# Editing a minibinder against a KilA-N domain protein

The target is a bacterial KilA-N DNA-binding domain-containing protein.

Target sequence: MAKKESLTPLGRIEHLIQLIRDHRVILDADLARLYGVATKALNQAVKRNRKRFPPDFMFRLTEEEKNEVVTACDHLSRLRFSPVLPCAFTEHGAIMLANVLNSERAVKASVQVVRAFVRLREVLASNRELVHKLAELERRTASHDEQIQAIFEAIRQLLNPPEPPRKKIGFRVRDGRSTHGVERRGGHR

Starting binder: MSKKERMKRELRIFSLALMQFLVETEDLPQEEKKERLRKMADEFEKEADEDMKKFYREVKKLAQ

Backbone model:
Amino acid sequence: MAKKESLTPLGRIEHLIQLIRDHRVILDADLARLYGVATKALNQAVKRNRKRFPPDFMFRLTEEEKNEVVTACDHLSRLRFSPVLPCAFTEHGAIMLANVLNSERAVKASVQVVRAFVRLREVLASNRELVHKLAELERRTASHDEQIQAIFEAIRQLLNPPEPPRKKIGFRVRDGRSTHGVERRGGHR
Amino acid sequence: MSKKERMKRELRIFSLALMQFLVETEDLPQEEKKERLRKMADEFEKEADEDMKKFYREVKKLAQ
């Protein structure tokens, strides 16, 4: 387990990773803090090295993407008031940025960033069906009822993976403690 | 924006929040996961219209 090496003043680095356009990314302000540079300096380094940042390494959020991320993620709430659209960096983009910055701090932090992306992949792999259900909500074919059911199923899986049934502690369901069930209730068992 | 489009957008935002929740709470005990999910649903419910309030109340029931 490598989780203890990903701790920062911001908490675990994997908690900074967002899902945008089916990419796992870290936003420029978060990455700048991790690498010990001002966000302005980060953006200038990217501009000087544009050839090293193709669209699958780095992209700028749209206004809609910014609004969705700010709403879904508490630690990003201050972005709501910023007039500038943030840049998002994939794992490869984050590594390239550390290379371009070429400081001891950025190089060391980039190893922890990579470990955080590995840890995130492990968490998502351990929850593959849940992640797949949530990702399918983006498909055009889902109705509102299908979206709601997928979310409820995801929540159930997330909260009760090995849990035995316990809803009937006060007993009002057909649990193993049927004190007086109508066993004649049309094949009640 | 129509009512249906707003509901669809809000469900998408909540699903993104659930993805973040999964990552943030993966190592926590189940009772703490339930508590955090109830709290998250409470925050979303505060600004939801009536149809979405029903949805968030059901989420909280699942987290009991």

All structures and effects described here come from a computational model and have not been checked by experiment.

## The first helix and its neighbors

Problem: Binder K8 grazes the target around H144, while R12 forms a salt bridge with target E68 and touches E138. What does K8→E/R12→K do?

Solution: The pair is predicted to boost binding greatly and becomes the template. E8 settles against H144, K12 keeps the arginine's contacts, and binder L16 now reaches E138. Closer contact may help, but neither edit is tested alone.

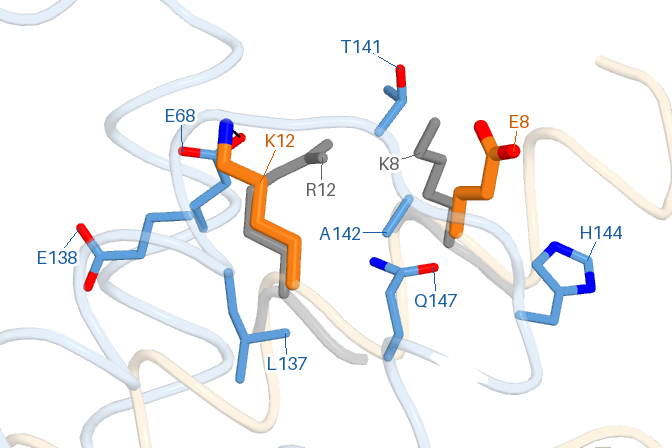
K8→E/R12→K near target E68, E138 and H144, with old side chains gray, new ones orange and target residues blue. Only one of the repeated predictions is pictured each time, with dashes for its possible hydrogen bonds; some don't hold up in repeat predictions, and the text doesn't count them.

Problem: On the binder's third helix, F55 rests on target I148, I151 and F152. How does F55→I fare?

Solution: It is predicted to diminish binding. Isoleucine keeps I148 and F152 but loses I151, so the larger ring probably covers this hydrophobic patch better.

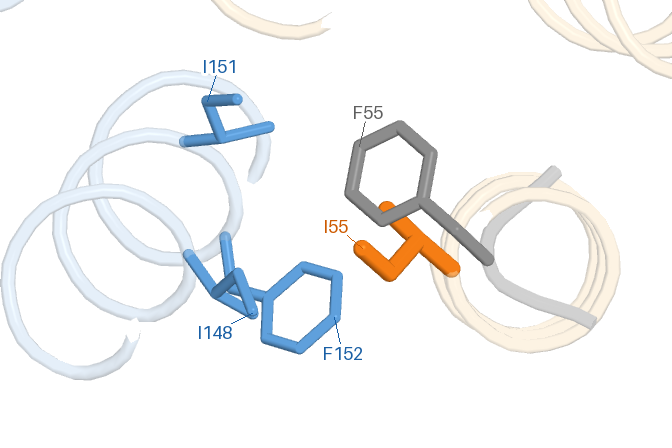
F55→I beside target I148, I151 and F152.

Problem: Binder F14, in the first helix, also leans on target I151. What happens with F14→P?

Solution: Predicted binding diminishes sharply, and the model cannot place the binder reliably. Proline removes the aromatic ring and probably disrupts the helix too.

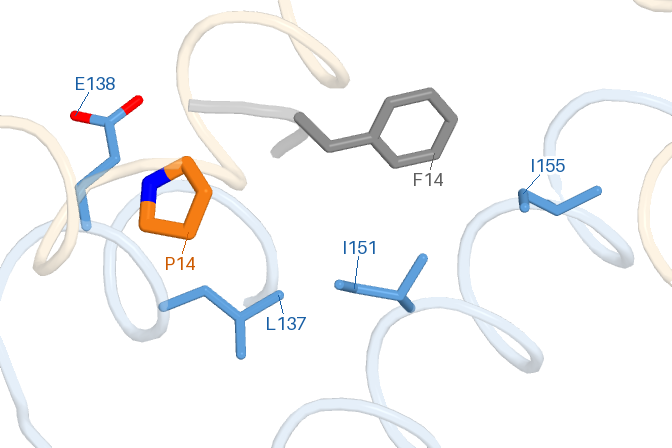
F14→P laid onto the template's pose near target I151 and I155.

Problem: Binder L16 touches target E138. What comes of L16→W?

Solution: The edit is predicted to diminish binding. Tryptophan trades E138 for target Q18, I20, E68 and V69, and hydrogen-bonds to the L19 backbone. These added contacts do not explain the decline, though the bulky ring may fit awkwardly.

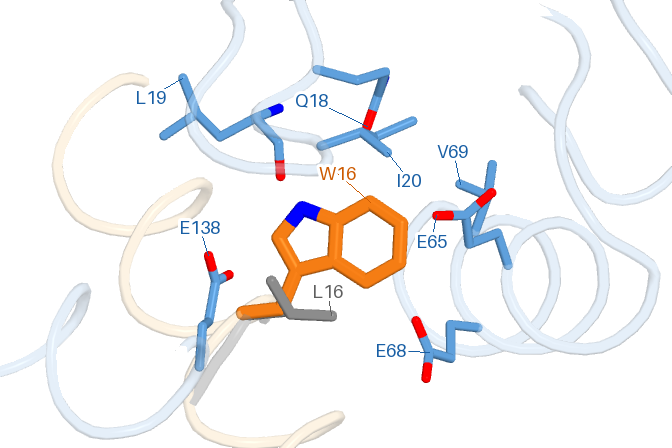
L16→W among target Q18, L19, I20, E68, V69 and E138.

## Around target T71 and A72

Problem: Binder I13 sits against target E68, T71 and A72, while A63, on the third helix, just brushes target L159. What about I13→M/A63→F?

Solution: Together they are predicted to diminish binding greatly, leaving no dependable binding mode. Methionine may fit less snugly, or phenylalanine may crowd its surroundings; the effects cannot be separated.

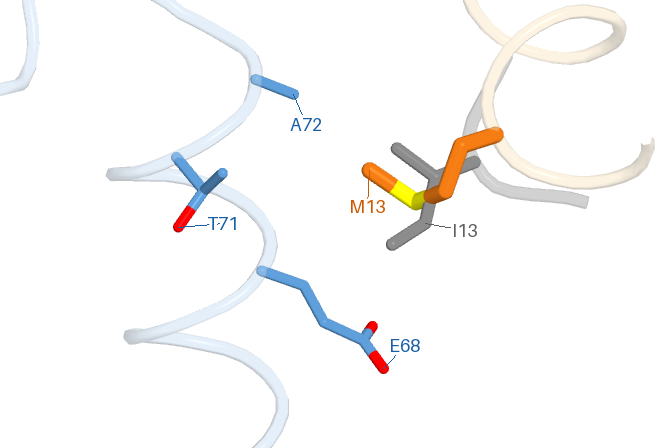
I13→M beside target E68, T71 and A72.

Problem: What if the same isoleucine, facing target E68, T71 and A72, changes alone through I13→E?

Solution: Predicted binding again diminishes steeply, and the binder's placement is uncertain. Glutamate likely gives up a close hydrophobic fit while bringing negative charge near E68.

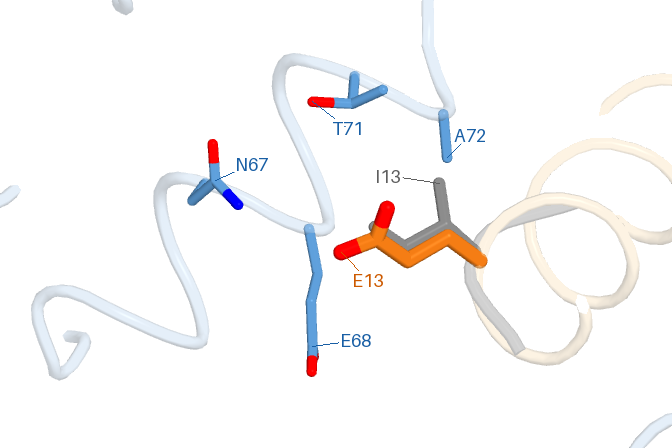
I13→E laid onto the template's pose near target E68, T71 and A72.

Problem: One helical turn along, binder A17 meets target A72. What does A17→K do?

Solution: Lysine is predicted to diminish binding. It still touches A72 but gains no partner for its charge, suggesting that a small side chain suits this spot.

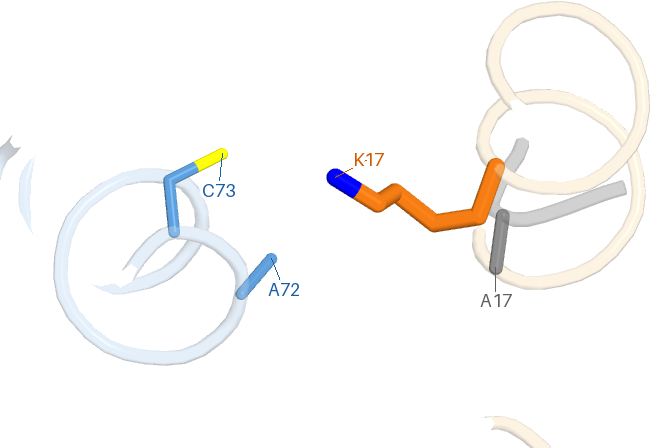
A17→K beside target A72 and C73.

## The middle and end of the first helix

Problem: Binder S15 contacts target L137, and binder E24 lies against target H15. How does S15→V/E24→R fare?

Solution: This candidate is predicted to boost binding and becomes the template. V15 touches target L134, L137, E138 and I151, plausibly filling a largely hydrophobic site better than serine. R24 hydrogen-bonds to target H75 and the H15 backbone. Binder E8 gains a hydrogen bond to H144 as K4 loses one. Either edit, or both, could be responsible.

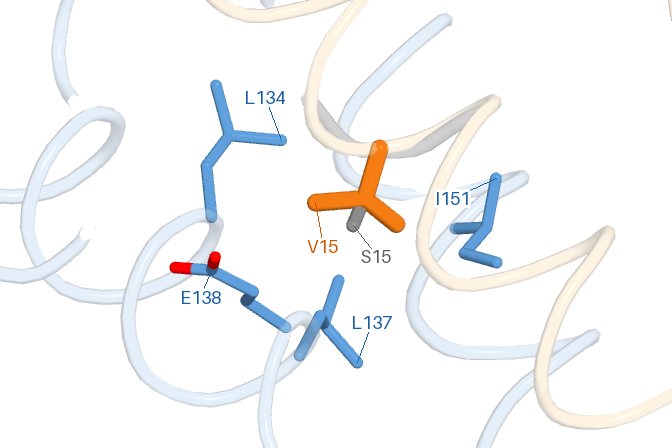
S15→V among target L134, L137, E138 and I151.

Problem: Binder F21 rests against target L158. What follows from F21→H?

Solution: The model predicts greatly diminished binding and finds no convincing arrangement for the complex. Histidine's smaller, polar ring is probably a poor partner for leucine.

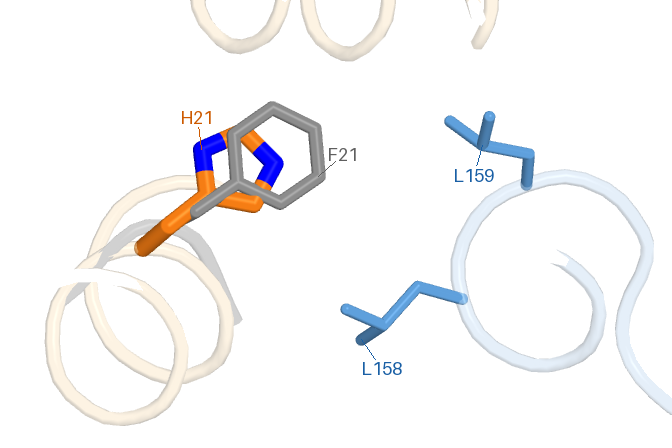
F21→H near target L158 and L159.

Problem: Binder Q20 hydrogen-bonds to target Q18 and the I17 backbone. What is the effect of Q20→L?

Solution: It is predicted to diminish binding severely. Leucine cannot make those bonds and only skims the surface. Binder L18, M19 and R24 also lose contacts with target L158, V131 and H75, respectively, so glutamine may help seat the whole helix.

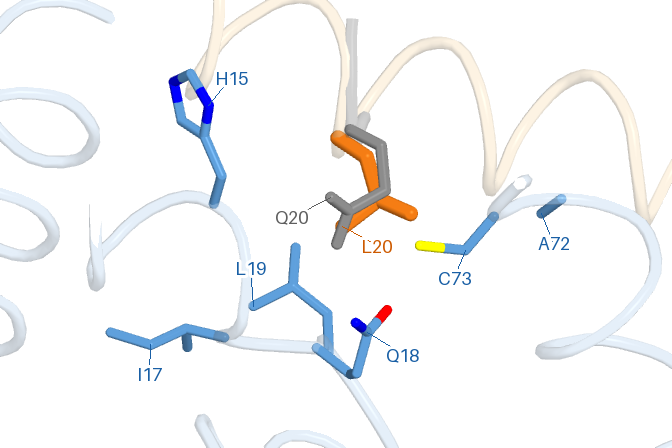
Q20→L near target I17, Q18, A72 and C73.

Problem: How does Q20→A, with its smaller side chain, fare at that hydrogen-bonding site by target I17 and Q18?

Solution: Here too, predicted binding is greatly diminished. Alanine makes no lasting target contact, and binder E8, L18 and M19 each lose one. Both replacements point to the missing hydrogen bonds as the likely cause.

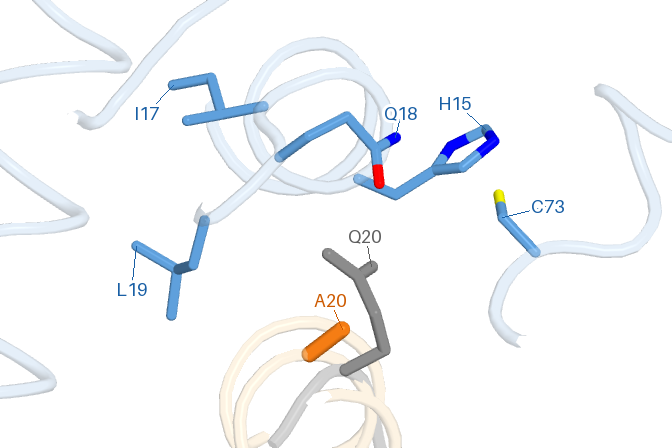
Q20→A near target I17 and Q18.

## Along the target's long helices

Problem: Binder L11 nestles against target Q147, I148 and I151. What does L11→W do?

Solution: A large drop in binding is predicted. Tryptophan keeps these neighbors, but binder E8 loses its hydrogen bond to H144 and L22 leaves target L130. The extra bulk may shift the helix.

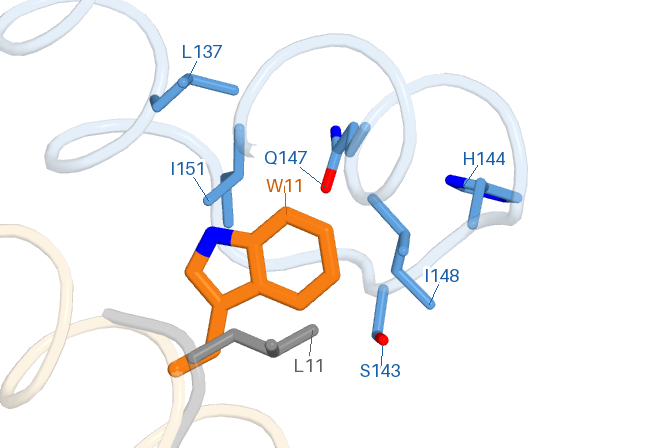
L11→W beside target Q147, I148 and I151.

Problem: Binder L22 lies among target N127, L130 and L158. What happens with L22→F?

Solution: Phenylalanine is predicted to diminish binding greatly, with no trustworthy placement of the binder. Its rigid ring may be too large for the space.

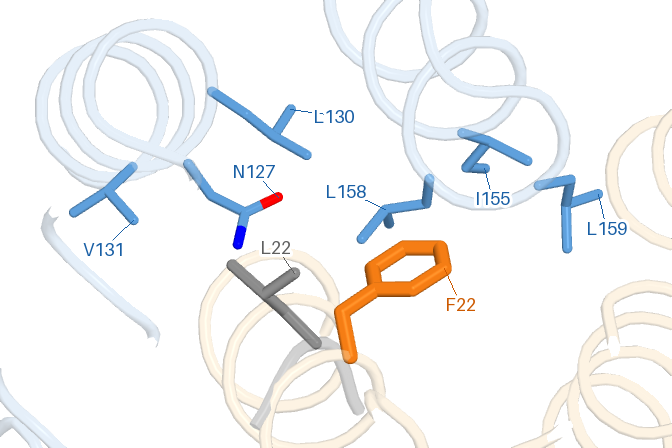
L22→F laid onto the template's pose near target N127, L130 and L158.

## The edges of the interface

Problem: Near the binder's N-terminus, K4 touches target H144. What comes of K4→S?

Solution: The edit is predicted to boost binding and joins the template. S4 hydrogen-bonds to H144 through its backbone, while binder E8 loses its contacts there. The shorter side chain may let the backbone approach, though this exchange does not fully explain the gain.

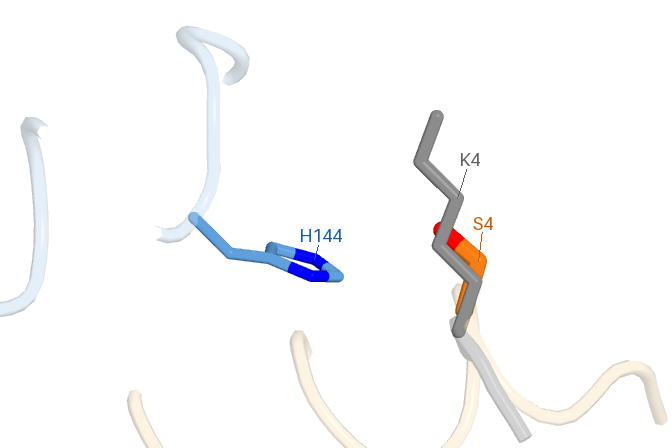
K4→S beside target H144.

Problem: On the binder's second helix, F44 makes only glancing contact with target T71 and A72. How does F44→R fare?

Solution: Arginine is predicted to boost binding and is carried forward. It hydrogen-bonds to the backbone of both residues, which phenylalanine's ring cannot do. That probably outweighs binder E43 moving near the like-charged target D74, and binder L18 losing target L158.

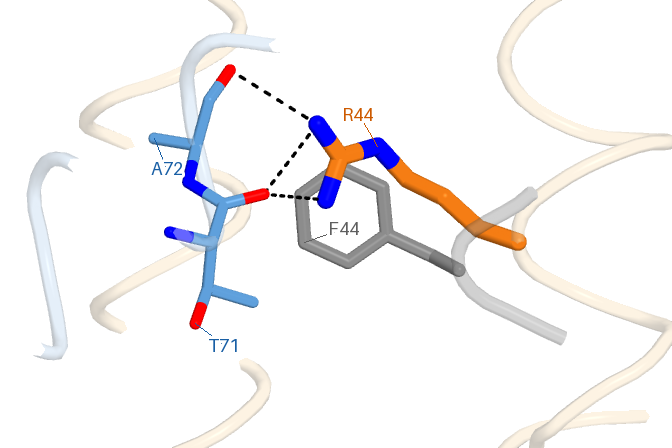
F44→R beside target T71 and A72.

## What this target wants

The best design carries K4→S/K8→E/R12→K/S15→V/E24→R/F44→R. It is predicted to bind far more strongly than the starting binder, and its interface is modelled with confidence.

Final binder: MSKSERMERELKIFVLALMQFLVRTEDLPQEEKKERLRKMADEREKEADEDMKKFYREVKKLAQ

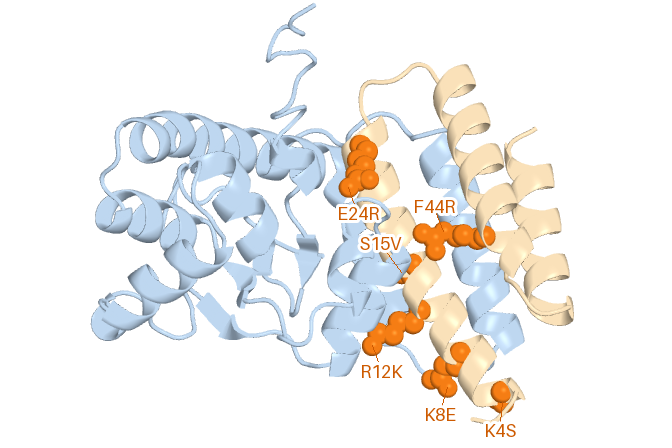
The final complex, with the target pale blue, the binder pale orange and the changed side chains as orange spheres.

The predictions favor well-fitted hydrophobic side chains along the binder's first helix, supported by the third. Binder L11, F14, V15 and F55 gather around target I151, while F21 and L22 cover target L158 and L130. Binder I13 and a small A17 suit the surface at target A72.

They also favor precisely placed polar groups: binder Q20 bonding to target I17 and Q18, R44 reaching the backbone of target T71 and A72, and S4 beside target H144. Binder K12 pairs with target E68 and R24 bonds to the target H15 backbone, though these edits, like E8 and V15, are tested only in pairs.

The predictions argue against extra bulk at binder positions 11, 16, 17 and 22, glutamate at 13, proline at 14, a polar ring at 21, a smaller side chain at 55, and removing the hydrogen-bonding group at 20.